# Mutating an antibody Fv against a DUF4287 domain-containing protein

Target, the DUF4287 domain-containing protein from Actinomycetes: MGLNHSEETHKRLVEKVPECTGREMTEWFKLMNDGPSFSRFDDRVRWLSSEYALAHGHATAIVHEYDLVKAHRRMG

Starting Fv, numbered sequentially along each chain: VH: QVQLQESGPGLVKPSQTLSLTCSFSGFSLNSPVLGIGWIRQPSGKGLEWLAYISAEDDKDYNPSLKSRLTISKDTSKNQVSLKITSVTAADTAVYFCARSDHHILDYWGQGTLVTVSS VL: DIQMTQSTSSLSASVGDRVTITCRASQRIMEAVAWYQQKPGKAVKLLIYYADLLESGVPSRFSGSGSGTDYTLTISSLQQEDFATYFCQQSFPTPFTFGQGTKLEIK

A model of the two together, with the target as the first chain:
């Protein structure tokens, strides 16, 4: 199932972020909060990846997780 | 299960507009990490990316073809459309749509052949 | 625009061989590389994404590696069903670009 594959891939990448990038997800979220504002998802990924020399998979996972956490905070 | 299927006219005359539809099932375009891409392959040649549309309605086009391409979606119908204006014989190809998930083209349609001929 | 170059257009090998297909990017890319298998009359199949992650359901004899400008697809023990054309793709950012393809022929 495509959505199941997508969620599993995202989870695995997020779990590897601290080890592979040297920063915890909360540290990345702070950098995103303090960084430039882009409305387009792909522009945020491009900025993060180029600014911190991140592998694309980790940059994508960080941006997506950031969006999910922000959505949950608005709801709750 | 994720499936995508292309539909198109089969035969198009030069100078006309080619309209293609991608119908998909097993997912909806409801997440920023999801989108649909169009790729074509002329006979005996490689793959050429044409256009991309995200669930957030962000659009990207192959720069060499941008003036001729329009991509759009109908989220309620799970359909994405591609139009190519002013076609020539160089546009004869098999046209594929594919799901983009986290920038990965993980599911592709079988392709539909479009021939541009007088 | 980033060009992806597969310098080998066709390659012959025997069942059981280790096969490596190379793809070079015209500039550094941050491992945004996918590998696809295309067989005549079949849908294109994703094998490897993010340079080295194996797609679910793809046999473990396929692996990917690389960084910077140089990326490889490896088939550790070639099987009869692996006769196909293999494409690399730079998968981010747009414009997306594909290598020219490498046709793998089994002796």
């Amino acid at each position: 199932m495509g959505l199941n594959h997508s969620e599993e891939t995202h989870k695995r990448l997020v779990e590897k972020v601290p080890e592979c990038t040297g920063r915890e997800m909360t540290e990345w979220f702070k950098l995103m909060n303090d960084g430039p504002s882009f409305s387009r998802f792909d522009d945020r990924v491009r900025w993060l990846s180029s600014e911190y020399a991140l592998a694309h998979g980790h940059a994508t996972a960080i941006v997506h997780e950031y969006d999910l956490v922000k959505a949950h905070r608005r709801m709750g | 299960q994720v499936q995508l299927q292309e539909s198109g006219p089969g035969l198009v005359k030069p100078s006309q507009t080619l309209s293609l539809t991608c119908s998909f099932s097993g997912f909806s375009l409801n997440s920023p990490v999801l989108g649909i891409g169009w790729i074509r392959q002329p006979s005996g040649k490689g793959l050429e990316w044409l256009a991309y549309i995200s669930a957030e309605d962000d659009k990207d086009y192959n720069p060499s073809l941008k003036s001729r391409l329009t991509i759009s979606k109908d989220t309620s119908k799970n359909q994405v459309s591609l139009k190519i204006t002013s076609v020539t014989a160089a546009d004869t190809a098999v046209y594929f749509c594919a799901r983009s998930d986290h920038h990965i083209l993980d599911y592709w349609g079988q392709g539909t052949l479009v021939t541009v001929s007088s | 625009d980033i060009q992806m170059t597969q310098s080998t257009s066709s390659l012959s090998a025997s069942v059981g061989d280790r096969v490596t297909i190379t793809c070079r990017a015209s500039q550094r890319i941050m491992e945004a590389v996918a590998w696809y298998q295309q067989k005549p009359g079949k849908a294109v199949k994703l094998l490897i994404y993010y340079a080295d992650l194996l797609e679910s359901g793809v046999p473990s004899r396929f692996s990917g590696s690389g960084s910077g400008t140089d990326y490889t697809l490896t088939i550790s023990s070639l099987q009869q069903e692996d006769f196909a054309t293999y494409f690399c793709q730079q998968s981010f950012p747009t414009p997306f670009t594909f290598g020219q393809g490498t046709k793998l022929e089994i002796k």

Every structure and outcome here is a prediction, with no binding measurements behind it.

## Design 1

In VH H102F/VL M30N, the original histidine rests against target S6 and T60, and the methionine against target A53, L54 and A55. Predicted binding is essentially unchanged, so the starting Fv remains the working design. The phenylalanine additionally reaches target H10 and H64, while the asparagine trades methionine's packing for a hydrogen bond to target S49. Gains and losses may cancel.

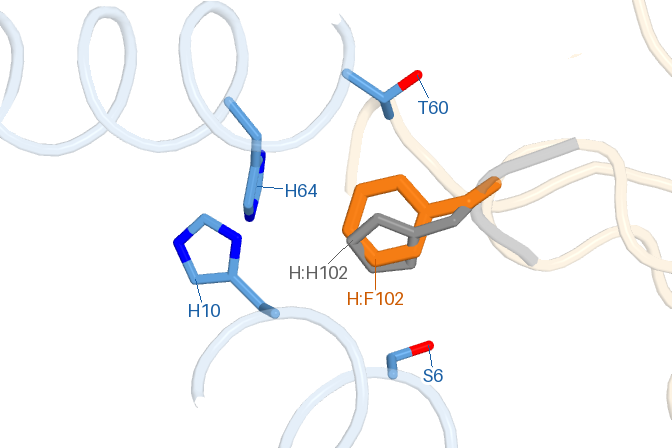
VH H102F, with the old side chain gray, the new one orange, and target S6, H10, T60 and H64 blue. These views use one predicted model apiece and draw its polar contacts as dashes; the discussion ignores those that don't recur across predictions.

## Design 2

VH D106N/VL E31T neutralizes acids that graze target H5 and A55, respectively. The pair is predicted to be tolerated, without benefit, and is not kept. VH N106 hydrogen-bonds and packs with target H5, to little apparent effect, while VL T31 stays peripheral.

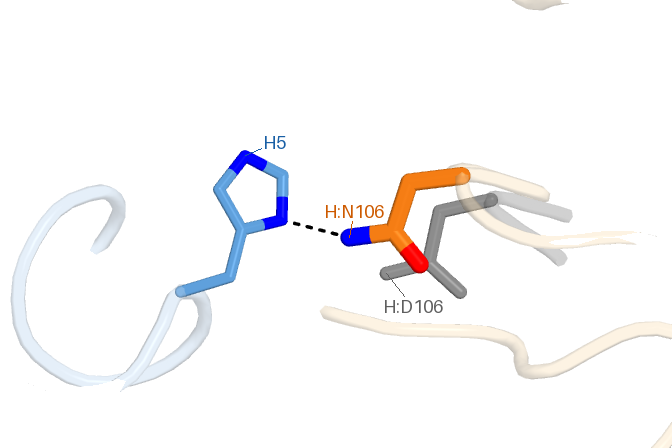
VH D106N beside target H5.

## Design 3

VH E56Y/R99I replaces a glutamate that brushes target F41 and an arginine with no stable target contact. It comes out far behind in the prediction, with no reliable binding pose. The old contacts don't explain this, though VH R99 might support CDR-H3 from the loop's base.

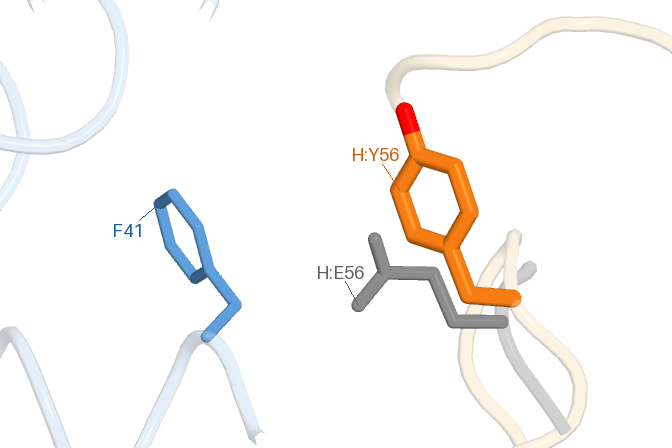
VH E56Y overlaid on the working design's pose, near target F41.

## Design 4

With VH F27W/VL M30L, the outgoing phenylalanine has no lasting target contact, and the methionine lies along target A53 to A55. Predicted binding stays level, and neither mutation is retained. The tryptophan is equally uninvolved. The leucine meets target S49 and preserves a backbone hydrogen bond to target H56, which apparently doesn't require methionine.

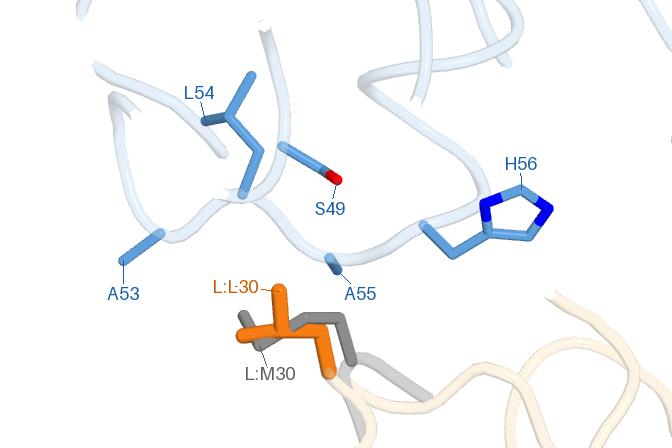
VL M30L with target S49 and A53 to H56.

## Design 5

VH P32Y/R99Y substitutes tyrosines for the proline against target F41 and the noncontacting arginine. This is predicted to be severely damaging, and the Fv cannot be placed with confidence. Designs 3 and 5 both remove VH R99, making it a suspect, but the bulk at VH 32 could also crowd the target.

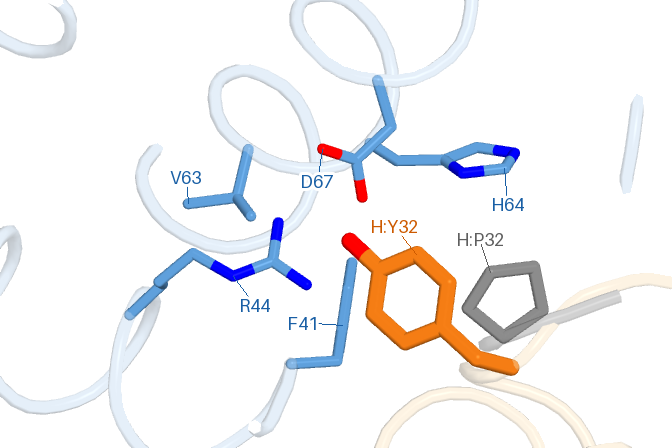
VH P32Y overlaid on the working design's pose, with target F41, R44, V63, H64 and D67.

## Design 6

VH H103A/VL E31D shortens both side chains. The histidine sits against target F41, D42 and H56, hydrogen-bonding to D42 and H56, while the glutamate skims target A55. Predicted binding is greatly improved, and this becomes the working design.

The Fv shifts its pose. VH A103 touches target H56, and VL D31 meets target C20, despite the like charge of target E19 nearby. VH V33 leaves target F41 and gains T60, VH S54 hydrogen-bonds to target D42, and VH E56 makes a backbone hydrogen bond to target R40. Meanwhile, VH D58 and D60 let go of that arginine. The histidine, although well connected, may have obstructed a better overall fit, but the effects of the two mutations are not separated.

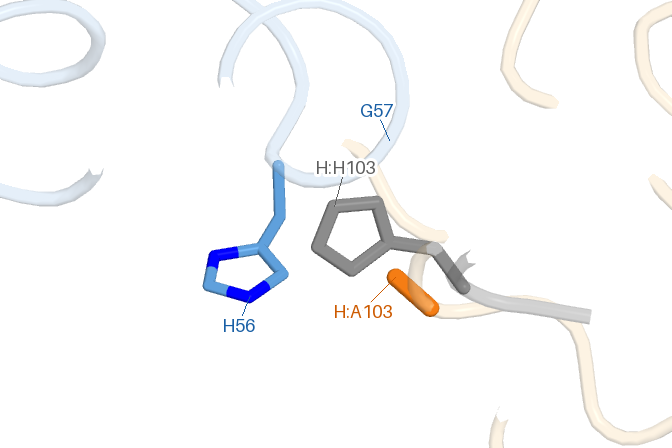
VH H103A near target H56 and G57, with the old binder overlaid on the new pose.

## Design 7

VH D101E/VL S56G alters an aspartate that packs and hydrogen-bonds with target S6, and a serine just reaching target H5. The pair is expected to hurt badly. The glutamate keeps the hydrogen bond but loses the packing. VH V33, R99 and I104 also lose contacts with target T60, H5 and L13, respectively, so the longer side chain may push its neighbors out of position.

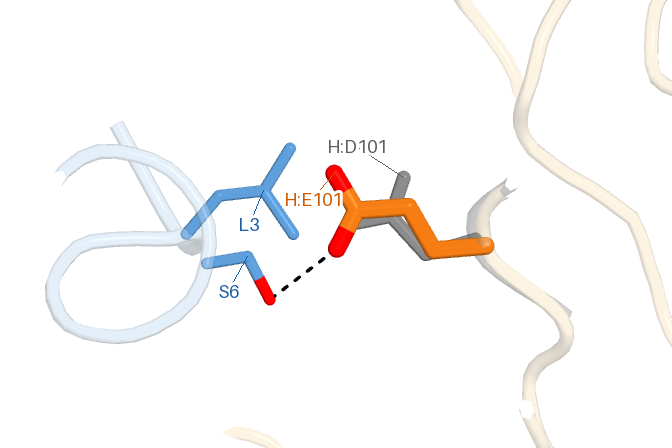
VH D101E near target L3 and S6, with the old binder overlaid on the new pose.

## Design 8

VH A103G/VL M30N changes the alanine against target H56 and a methionine that now only brushes target C20 and H58. It comes out ahead in the prediction, and both mutations join the working design.

Neither new residue makes much contact. Instead, VH Y107 settles against target H5, and target K16 gains a salt bridge from VL D31 and a backbone hydrogen bond from VL Y50. Some contacts disappear, including VH I104 with target L13. Smaller side chains plausibly let the loops settle differently.

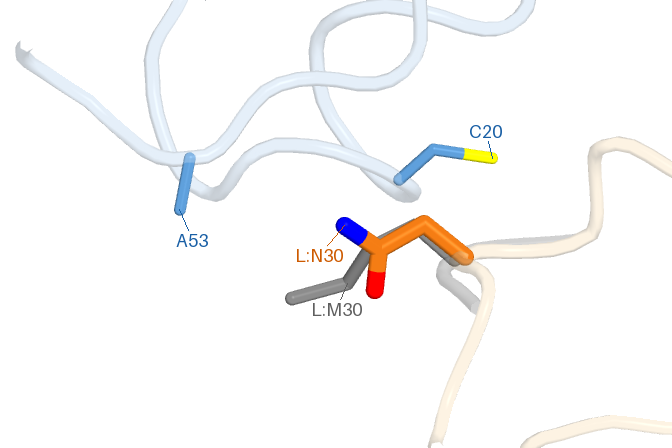
VL M30N with target C20 and A53.

## Design 9

In VH H102Q/VL N30Y, the histidine being replaced hydrogen-bonds to target H10 and nestles among H10, L13, T60 and A61. The asparagine grazes target C20, A53 and H58. Predicted binding is sharply reduced. Glutamine preserves the hydrogen bond but loses target A61, the tyrosine hardly engages, and the pose moves, taking VL F96 off target H56. Either the missing ring or the added bulk could be responsible.

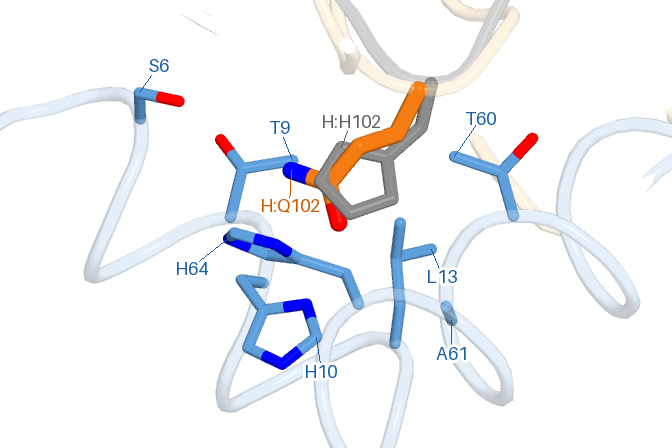
VH H102Q among target S6, T9, H10, L13, T60, A61 and H64.

## Design 10

VH S54D/G103P replaces the serine hydrogen-bonded to target D42 and the glycine lightly touching target H56. The prediction puts it far behind, and no dependable pose emerges. Aspartate would probably repel target D42, while proline could distort CDR-H3 by restricting its backbone.

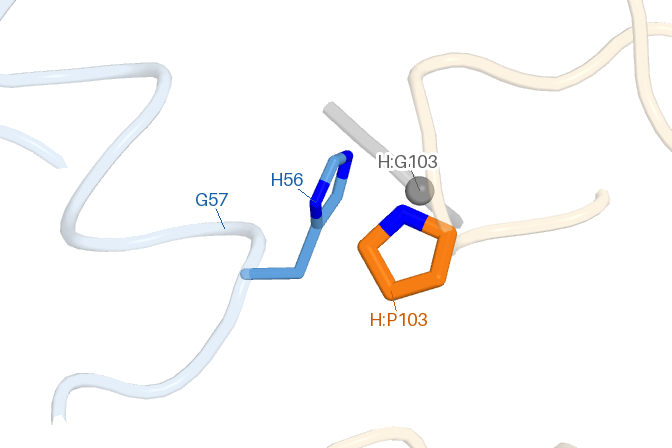
VH G103P overlaid on the working design's pose, beside target H56 and G57.

## Design 11

VH L34Y/VL F92Y mutates a leucine skimming target S6 and a phenylalanine that lies on target L54 and A55, its backbone hydrogen-bonded to that of H56. The combination is predicted to be very damaging and leaves the pose uncertain. There may be no room for the larger VH side chain or the new VL hydroxyl.

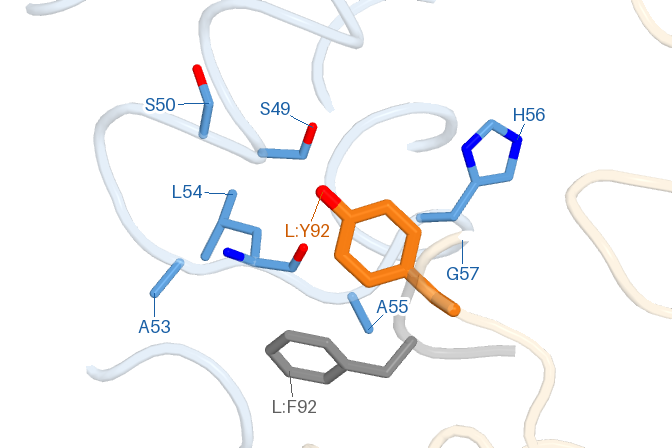
VL F92Y overlaid on the working design's pose, with target S49, S50 and A53 to G57.

## Design 12

VH G103N/VL L53F enlarges the glycine near target H56 and the leucine against target R12 and K16. This is expected to hurt considerably. Both new side chains contact those same partners, but target K16 loses its bonds to VL D31 and Y50, and target H5 its bond to VH R99. Extra volume at either site may pry these polar pairs apart.

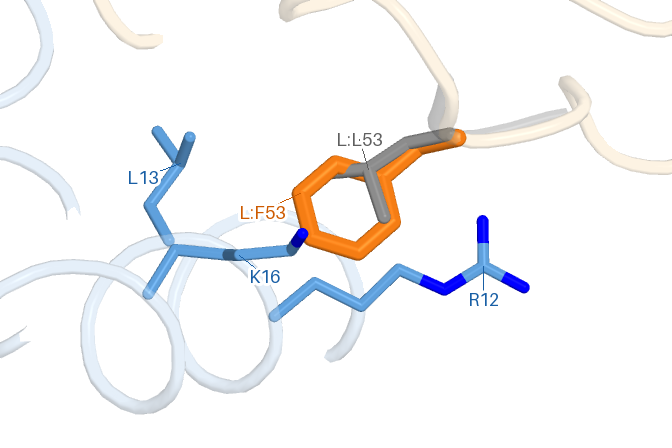
VL L53F with target R12, L13 and K16.

## Design 13

VH D58S/VL F96L removes an aspartate that salt-bridges to target R46 while abutting the acidic target D42, plus a phenylalanine on target H56. Predicted binding is about the same, so the working design stands. The serine hydrogen-bonds to target R40 and D42, whereas the leucine makes no stable contact. New hydrogen bonds and less repulsion may offset the lost salt bridge and ring packing.

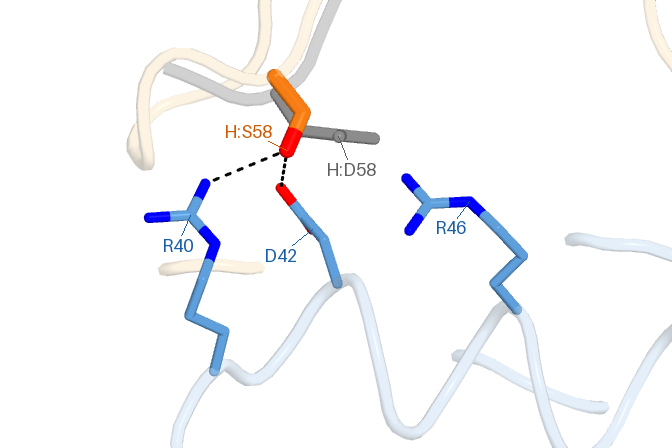
VH D58S with target R40, D42 and R46.

## Design 14

In VH E56S/H102F, the original glutamate lies on target F41 and hydrogen-bonds along R40 to D42, while the histidine hydrogen-bonds to target H10. The design comes out behind in the prediction. Serine still bonds to target R40 and D42 but loses F41, and VH S54 loses its bond to target D42. Phenylalanine adds target T9 and H64 but lacks histidine's hydrogen bond. Broader packing seemingly cannot repay these losses, although VH H102F was tolerated in design 1, before the pose shifted.

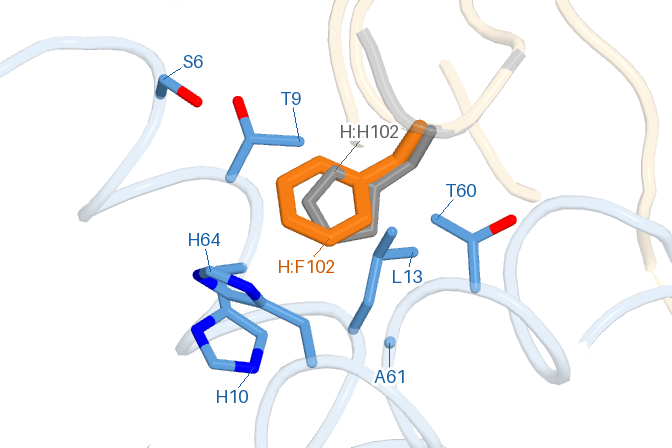
VH H102F among target S6, T9, H10, L13, T60, A61 and H64.

## Design 15

VH D57Y/Y107L exchanges an aspartate at the fringe of target R40 and the tyrosine on target H5. It is predicted to be tolerated, with no advantage. The new tyrosine stays peripheral, and target H5 loses both the packing and its bond to VH R99. VH P32 gains target H64, perhaps compensating.

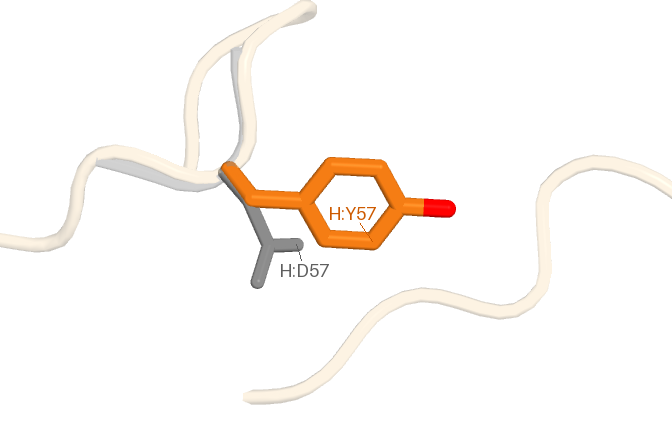
VH D57Y, with no target residue close enough to draw.

## What the predictions favor

Design 8 is the best overall, far ahead of the start in the prediction. It carries VH H103G and VL M30N/E31D: VH: QVQLQESGPGLVKPSQTLSLTCSFSGFSLNSPVLGIGWIRQPSGKGLEWLAYISAEDDKDYNPSLKSRLTISKDTSKNQVSLKITSVTAADTAVYFCARSDHGILDYWGQGTLVTVSS VL: DIQMTQSTSSLSASVGDRVTITCRASQRINDAVAWYQQKPGKAVKLLIYYADLLESGVPSRFSGSGSGTDYTLTISSLQQEDFATYFCQQSFPTPFTFGQGTKLEIK

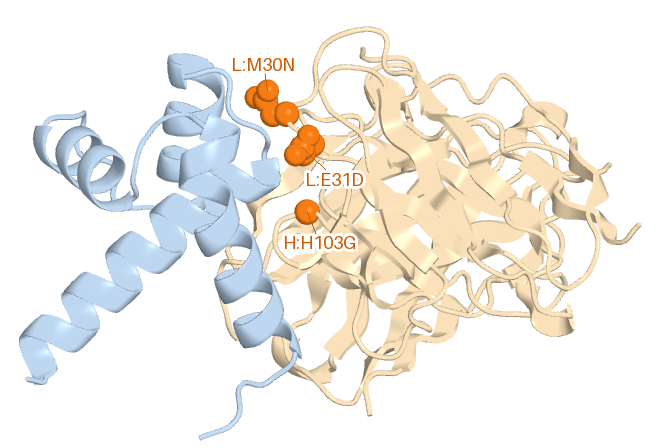
The final complex, with the target pale blue, the binder pale orange, and side chains that differ from the start as orange spheres.

In this confidently modelled interface, VH H102 supplies a hydrogen-bonding ring amid target H10, L13, T60 and A61, while VH D101 offers a short acid to target S6. VH P32 and V33 add compact nonpolar packing, and the polar VH S54 and E56 engage target R40 to D42. The acidic VL D31 and D52 pair with target K16, and VL L53 lies against target R12 and K16. Aromatics cover much of the rest: VL Y49 meets target T9 and R12, while VL Y50 and F92 span target L54 to H58.

The predictions favor keeping these features, with a tiny residue, glycine or alanine, at VH 103 and arginine at VH 99. VH 57, 58 and 107 and VL 96 look more forgiving. Changes to avoid appear to include lengthening VH D101, replacing VH H102 in this pose, putting an acid at VH 54, and enlarging VH 32 or 34 or VL 53 or 92. Because all mutations come in pairs, each of these single-position preferences remains an inference.